How does a small helical protein cover an oily, aromatic surface while accommodating the charges and backbone groups around it? That problem faces a 76-residue minibinder aimed at a NusG-like N-terminal domain-containing protein from an Acidobacteriota bacterium. Every structure and binding outcome here comes from computation rather than experiment.

Target: MLVDLSIARRVWAVLASKPRKEQPALVFLGEEGFEAYCPRVKNRYTGSSPQPLFPGYLFVLLSPQVELAKVRYFPWILKPLIFGGQLACVEPVLIERWRSREGGRGYLRPEAPPPFQVGQRVRFQAGVFAGMEGTVLEAMPSKDRVRLLLEYLGGTFAVEADRFVLQ

Starting binder: MKDIFEIVFEVFKEIGFDEKHNPYPESWFELFLLIFLSKVKGYTEEEKKEALKIFKKDIIEYIKENKEYFKEIFKS

In silico complex, binder last:
Amino acid sequence: MLVDLSIARRVWAVLASKPRKEQPALVFLGEEGFEAYCPRVKNRYTGSSPQPLFPGYLFVLLSPQVELAKVRYFPWILKPLIFGGQLACVEPVLIERWRSREGGRGYLRPEAPPPFQVGQRVRFQAGVFAGMEGTVLEAMPSKDRVRLLLEYLGGTFAVEADRFVLQ
Amino acid sequence: MKDIFEIVFEVFKEIGFDEKHNPYPESWFELFLLIFLSKVKGYTEEEKKEALKIFKKDIIEYIKENKEYFKEIFKS
């Protein structure tokens, strides 16, 4: 049987790991020849150790029709993230931007900008949210995170964002 | 109409989330939004609005189907 090369196209799929087993899962995925990524941030809970930006989740570059069935049986992998019958994916440019911000450290911690104030209007300067605006709900400068009310498509969202992509 | 984050936050509260004891629940909301933005790349604004309605339902269903998983993550 010939495999259609368009079916072999790879995407950055979102997978759930066993909680707190993101790193062992990444190691196993790498040993099996998969590119995988789990972004980490150092100041998420004011702790000194880097922690997953999205606890329990990681990203794997794979072909959904050819490789997903195999990957979902790997150690530490619980299941792919599926919404409405469709595999959850993220754009490759997001992965590239996170990796570039790690600066050789293996985790995200850019230089600190001035602290934001509650109620301040801010705009995303970079990333997939670039150009969107929001209102600061809580500034957590020791964690390099800002909780804000983001406005998008006529709705509002409470999101936590890296303060270094805001102005 | 409640926005997506209000609905999702209420579901998390039903499964034992306490914002005071876990101050960073929003990372999963950010992840869900990033997934949505990837899904609707190239859509018109009207198509994005319609897709968001469907996506809100899908996220709520996902969280309810996986409540024990989120409870385990929230413990840490």

Each design alters the template, the best binder so far. Edited residues belong to the binder, and the partners they touch belong to the target.

Q: Take valine in place of Ser27, arginine in place of Leu31 and isoleucine in place of Lys49. Ser27 touches Phe54; Leu31 nestles among Phe54, Tyr57 and Phe59; Lys49 has no steady partner. Where does this design land?

A: Far below the template, with no reliable complex predicted. Burying charge among aromatic rings is a plausible cause, though no edit is isolated.

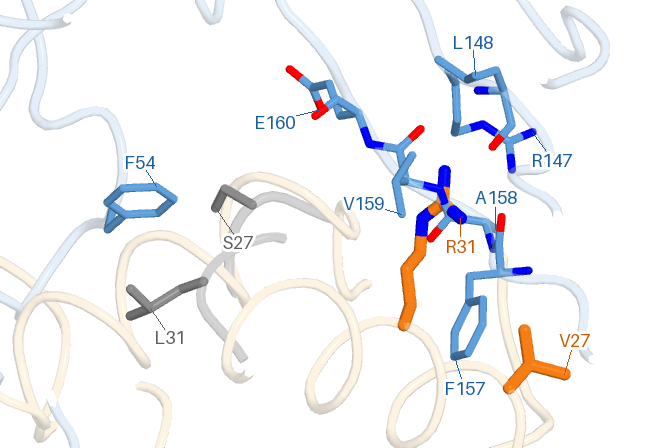
Arg31 and Val27, overlaid on the template's pose near target Phe54 and Glu160, with old side chains gray, new ones orange and target residues blue. Dashes in these pictures mark polar contacts in a single prediction; the discussion ignores those that don't recur across predictions.

Q: Binder Tyr62 hydrogen-bonds to Tyr57 and rests against Leu81 and Phe83. Does phenylalanine in place of Tyr62 raise binding?

A: It doesn't; predicted binding falls. The ring keeps its packing, so the missing hydroxyl bond probably matters.

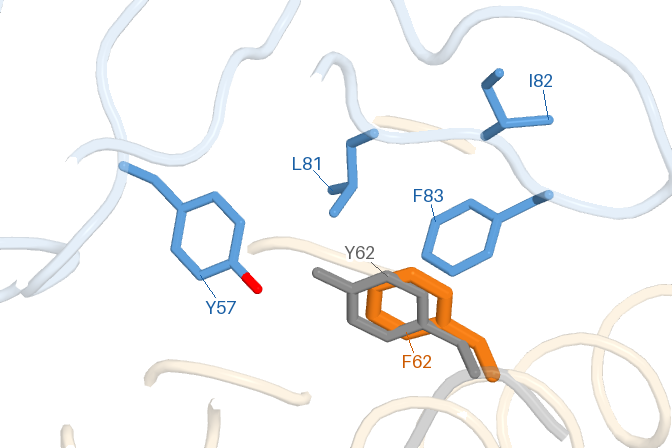
Phenylalanine at 62, with target Tyr57, Leu81 and Phe83.

Q: Would glutamate in place of Lys49, unpartnered on the third helix, help or hurt?

A: Neither, really, in the model. The binder shifts, but position 49 still makes no lasting contact.

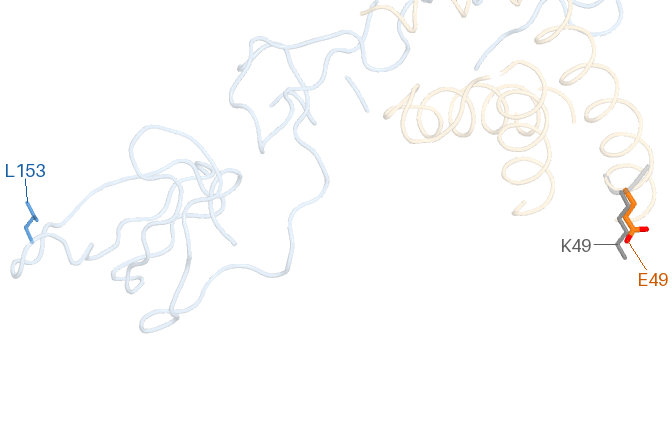
Glutamate at 49, with target Leu153.

Q: Try asparagine in place of Phe5, valine in place of Phe29 and lysine in place of Ser38. Phe5 touches Phe157 and Val159, Phe29 grazes Ala158, and Ser38 hydrogen-bonds to Glu91. Is affinity expected to increase?

A: No; little change is expected. Lys38 forms a salt bridge with Glu91, perhaps offsetting the packing lost at position 5.

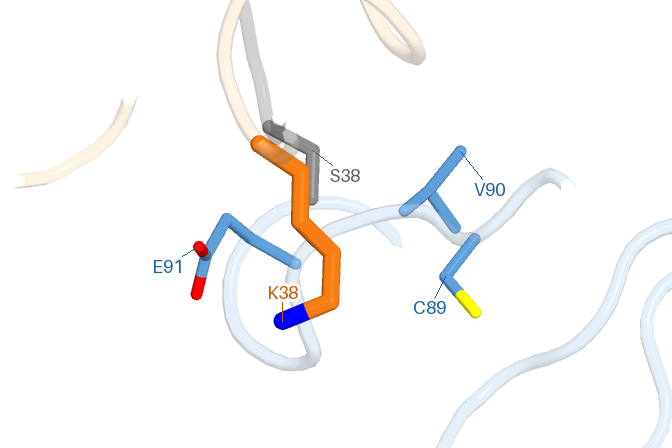
Lysine at 38, with target Cys89, Val90 and Glu91.

Q: Consider glutamate in place of Leu31, glutamine in place of Leu33 and leucine in place of Phe70. The originals touch the Phe54 cluster, Phe129 and Tyr57, respectively. Where does this land?

A: Far below the template; no convincing complex is predicted. Polar groups probably suit these oily contacts poorly.

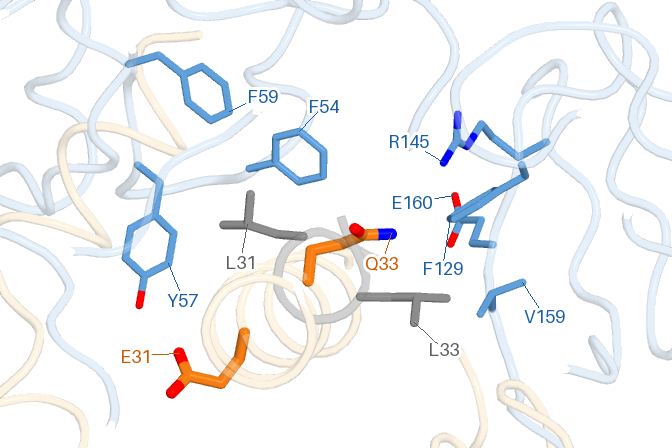
Glu31 and Gln33, overlaid on the template's pose near target Phe54, Tyr57 and Phe129.

Q: Binder Trp28 lies against Tyr57 and hydrogen-bonds to Pro55's backbone; Phe5 meets Phe157, and Ser38 meets Glu91. Do tyrosine in place of Phe5 and asparagine in place of both Trp28 and Ser38 raise binding?

A: They don't; predicted binding drops steeply, leaving no dependable pose. Losing the large tryptophan ring is one suspect.

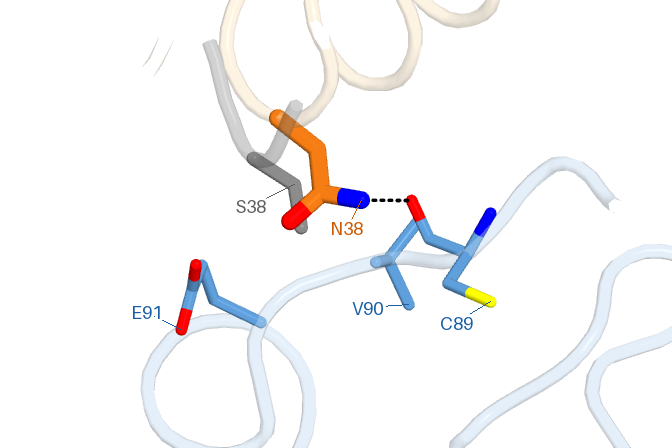
Asparagine at 38, with target Cys89, Val90 and Glu91.

Q: Would alanine in place of Leu31, amid target Phe54, Tyr57 and Phe59, help or hurt?

A: Hurt, severely: the model cannot place the binder reliably. Alanine adds no charge, so this pocket apparently needs nonpolar bulk.

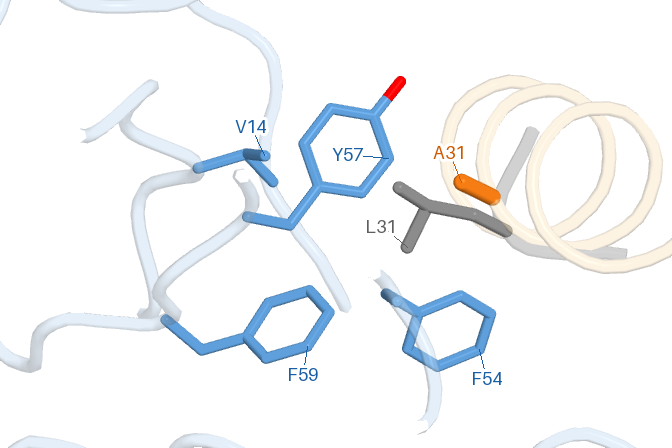
Alanine at 31, with target Val14, Phe54, Tyr57 and Phe59.

Q: Take leucine in place of Glu26, asparagine in place of Ser38 and glutamine in place of Ser76. Glu26 pairs with Arg147 but sits near Glu160; the serines hydrogen-bond to Glu91 and Arg20, respectively. Is higher affinity expected?

A: Yes, an increase is expected, and this becomes the template. Asn38 hydrogen-bonds to Cys89's backbone, Leu26 only brushes Glu160, and Gln76 has no steady partner. The new bond and relief of charge repulsion may both contribute.

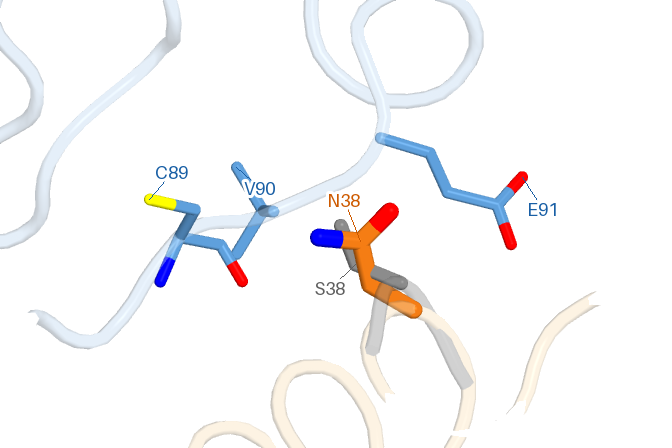
Asparagine at 38 near target Cys89 and Glu91, with the old binder overlaid on the new pose.

Q: Try tyrosine in place of Phe5, lysine in place of Phe17 and threonine in place of Tyr69. Both phenylalanines currently lack partners; Tyr69 lies against Ala16, Pro19 and Leu78, bonding to the Ser17 and Gly56 backbones. Where does this land?

A: Below the template in predicted binding. Tyr5 gains packing and backbone bonds around Val128, but Thr69 merely grazes Leu78, probably the greater loss.

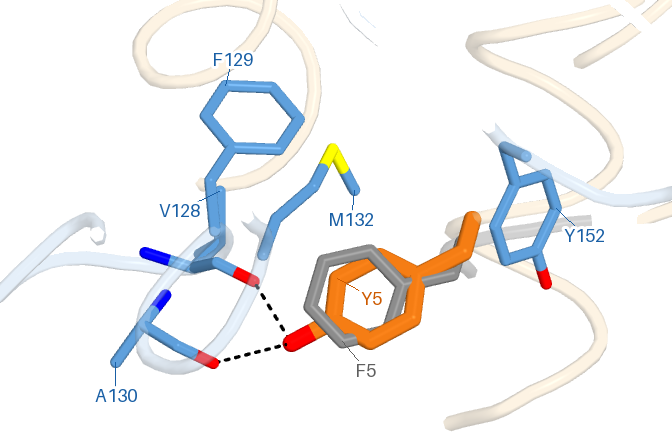
Tyrosine at 5, with target Val128, Phe129 and Tyr152.

Q: Consider phenylalanine in place of Tyr24, tyrosine in place of Lys41 and arginine in place of Phe74. Only Lys41 reaches the target, brushing Glu91. Does binding rise?

A: It doesn't; the prediction worsens. Phe24 gains a backbone hydrogen bond and Arg74 a salt bridge, both with Glu160, while binder Ser27 loses its bond to Leu53. These contacts offer no clear explanation.

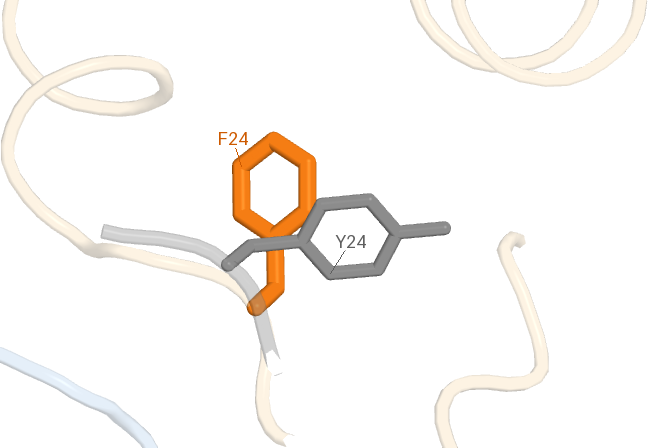
Phenylalanine at 24, with no target residue close enough to draw.

Q: Take leucine in place of Phe29, asparagine in place of Glu30 and phenylalanine in place of Leu31. Phe29 is unpartnered, Glu30 touches Phe54 and Phe129, and Leu31 fills the aromatic pocket. Help or hurt?

A: Hurt, greatly, by prediction. Phe31 reaches Val14, but the pose moves and binder Ile35 leaves Val14 and Phe83. The ring may be too bulky, though its companion edits could contribute.

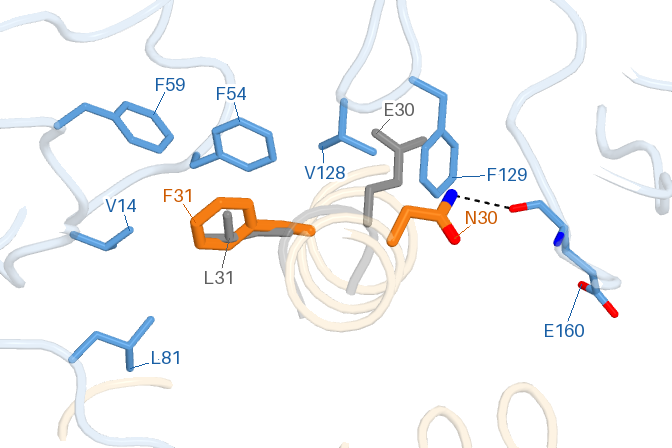
Phe31 and Asn30 near target Val14, Phe54 and Phe129, with the old binder overlaid on the new pose.

Q: Is tyrosine in place of Asn22, an unpartnered loop residue, expected to increase affinity?

A: Yes, a gain is expected, and the edit joins the template. Tyr22 settles against Glu160, probably extending the interface.

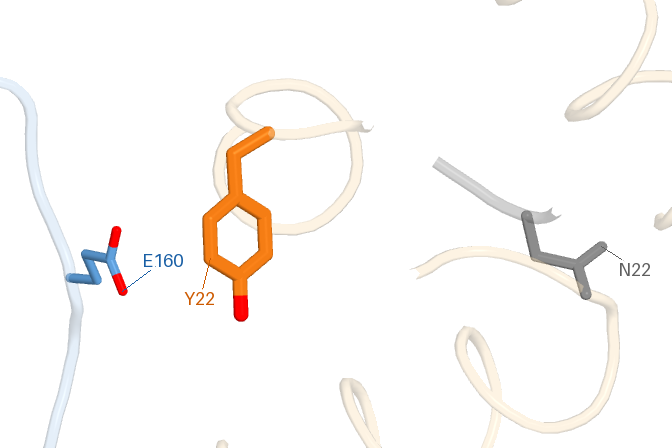
Tyrosine at 22 near target Glu160, with the old binder overlaid on the new pose.

Q: Try glutamate in place of both Asp3 and Leu37, and isoleucine in place of Glu30. Asp3 is unpartnered, Leu37 touches Tyr152 and Leu153, and Glu30 touches Val128 and Phe129. Where does this land?

A: On par in the model, so the template stays. The pose shifts and Ile30 meets Phe54, perhaps compensating as Glu37 loses contact.

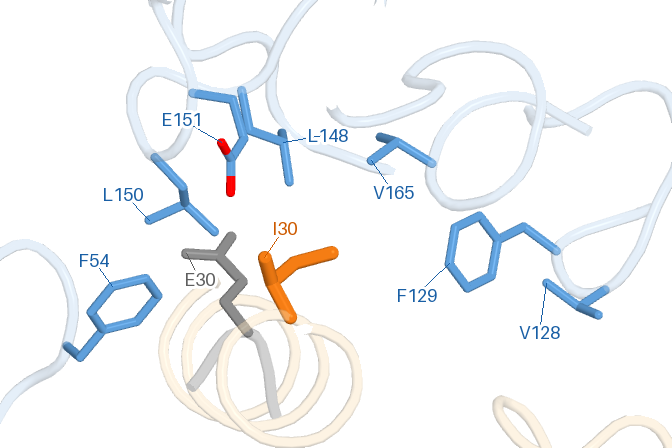
Isoleucine at 30, with target Phe54, Val128 and Phe129.

Q: Binder Phe36, on the second helix, now has no steady partner. Does glutamate in place of Phe36 raise binding?

A: It doesn't; predicted binding plunges, with no trustworthy pose. Target contacts don't explain this; the charge may disturb the binder's own fold.

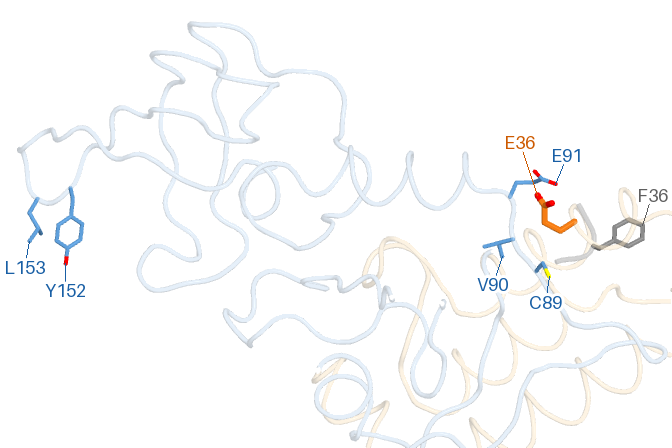
Glutamate at 36, with target Glu91, Tyr152 and Leu153.

Q: Consider glutamine in place of Glu19, isoleucine in place of Asn38 and phenylalanine in place of Gln76. Glu19 pairs with Lys143, Asn38 bonds to Cys89, and Gln76 now touches Arg20. Help or hurt?

A: Hurt, heavily; no credible complex is predicted. Isoleucine's side chain cannot hydrogen-bond and glutamine cannot form a salt bridge, so either loss might matter.

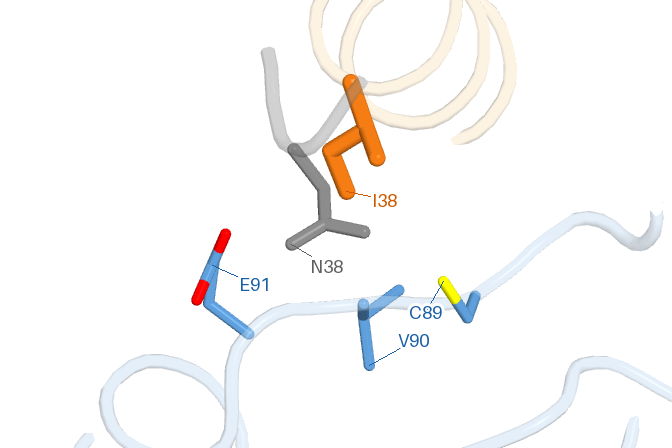
Isoleucine at 38, with target Cys89, Val90 and Glu91.

Q: Take aspartate in place of both Ser27 and Glu45, and arginine in place of Lys41. Ser27 bonds to Leu53's backbone, Glu45 skims Leu153, and Lys41 pairs with Glu91. Is higher affinity expected?

A: No; a decrease is expected. In a shifted pose Asp27 pairs with Arg145, perhaps a poor trade for the lost Leu53 bond and Glu91 salt bridge.

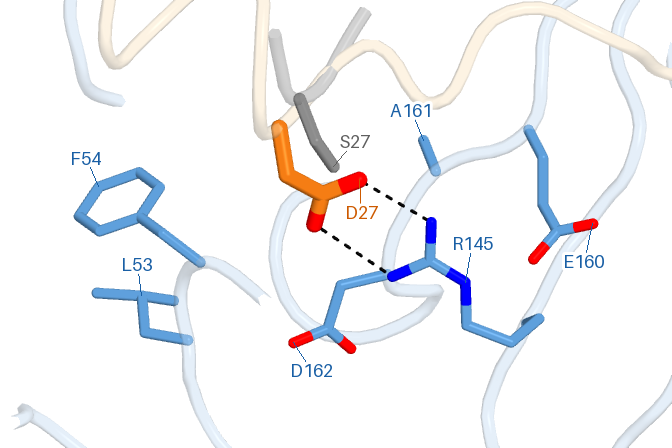
Aspartate at 27 near target Leu53 and Arg145, with the old binder overlaid on the new pose.

Q: Try arginine in place of Lys2, asparagine in place of Glu6 and aspartate in place of Glu68. None of the originals has a steady partner. Where does this land?

A: Above the template in predicted binding, so it takes over. The pose shifts, Asn6 meets Leu153, and binder Phe5 reaches Phe129 and Tyr152. Closer engagement of the first helix may explain the gain, though no single edit earns the credit.

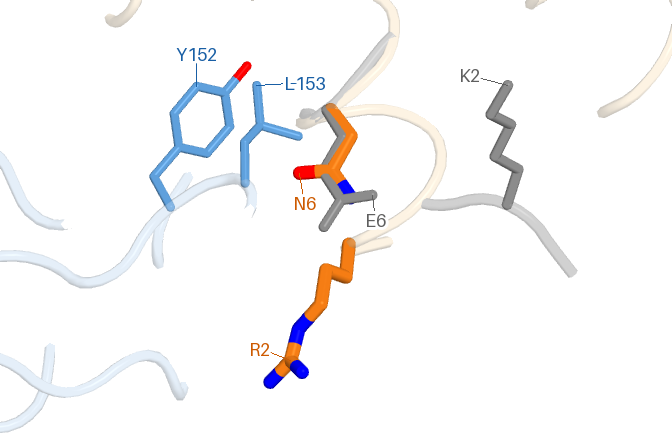
Arg2 and Asn6, with target Tyr152 and Leu153 and the old binder overlaid on the new pose.

Q: Consider histidine in place of Lys13, tyrosine in place of Ile59 and threonine in place of Tyr62. Lys13 is unpartnered, Ile59 grazes Phe83, and Tyr62 engages Tyr57, Leu81 and Phe83. Does binding rise?

A: It doesn't; predicted binding falls sharply. The binder shifts, and although Tyr59 and Thr62 touch Phe83, position 62 loses Leu81 and its bond to Tyr57. That again suggests its tyrosine matters.

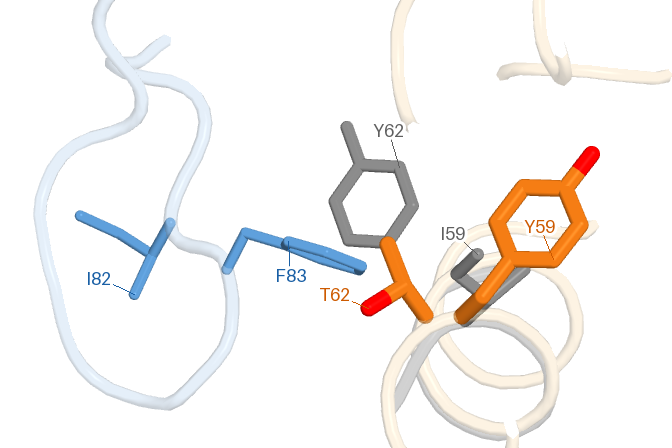
Thr62 and Tyr59 near target Ile82 and Phe83, with the old binder overlaid on the new pose.

The best design carries Arg2, Asn6, Tyr22, Leu26, Asn38, Asp68 and Gln76. Its interface is confidently modelled, and it is predicted to bind far better than the start.

Final binder: MRDIFNIVFEVFKEIGFDEKHYPYPLSWFELFLLIFLNKVKGYTEEEKKEALKIFKKDIIEYIKENKDYFKEIFKQ

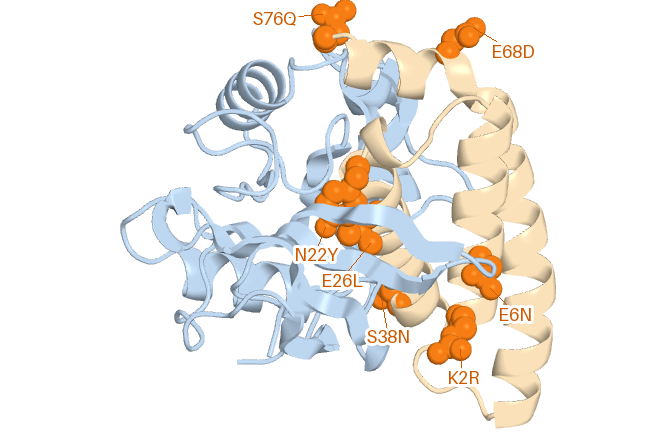
The final complex, with the target pale blue, the binder pale orange and changed side chains as orange spheres.

So what does this target want? The predictions favor a nonpolar core on the binder's second helix: Leu31 among target Phe54, Tyr57 and Phe59, flanked by Trp28 and Ile35. On the third helix, they favor tyrosines at 62 and 69, which combine packing with hydrogen bonds.

Around that core, they favor small, neutral polar groups that reach the target's backbone, Ser27 to Leu53 and Asn38 to Cys89, plus a tyrosine at 22 against Glu160. Single edits support the choices at 22, 31 and 62; the others rest on contacts or grouped edits. The predictions discourage shrinking, charging or enlarging binder Leu31, removing Tyr62's hydroxyl, and putting an acid at Phe36, even though that ring makes no steady contact with the target.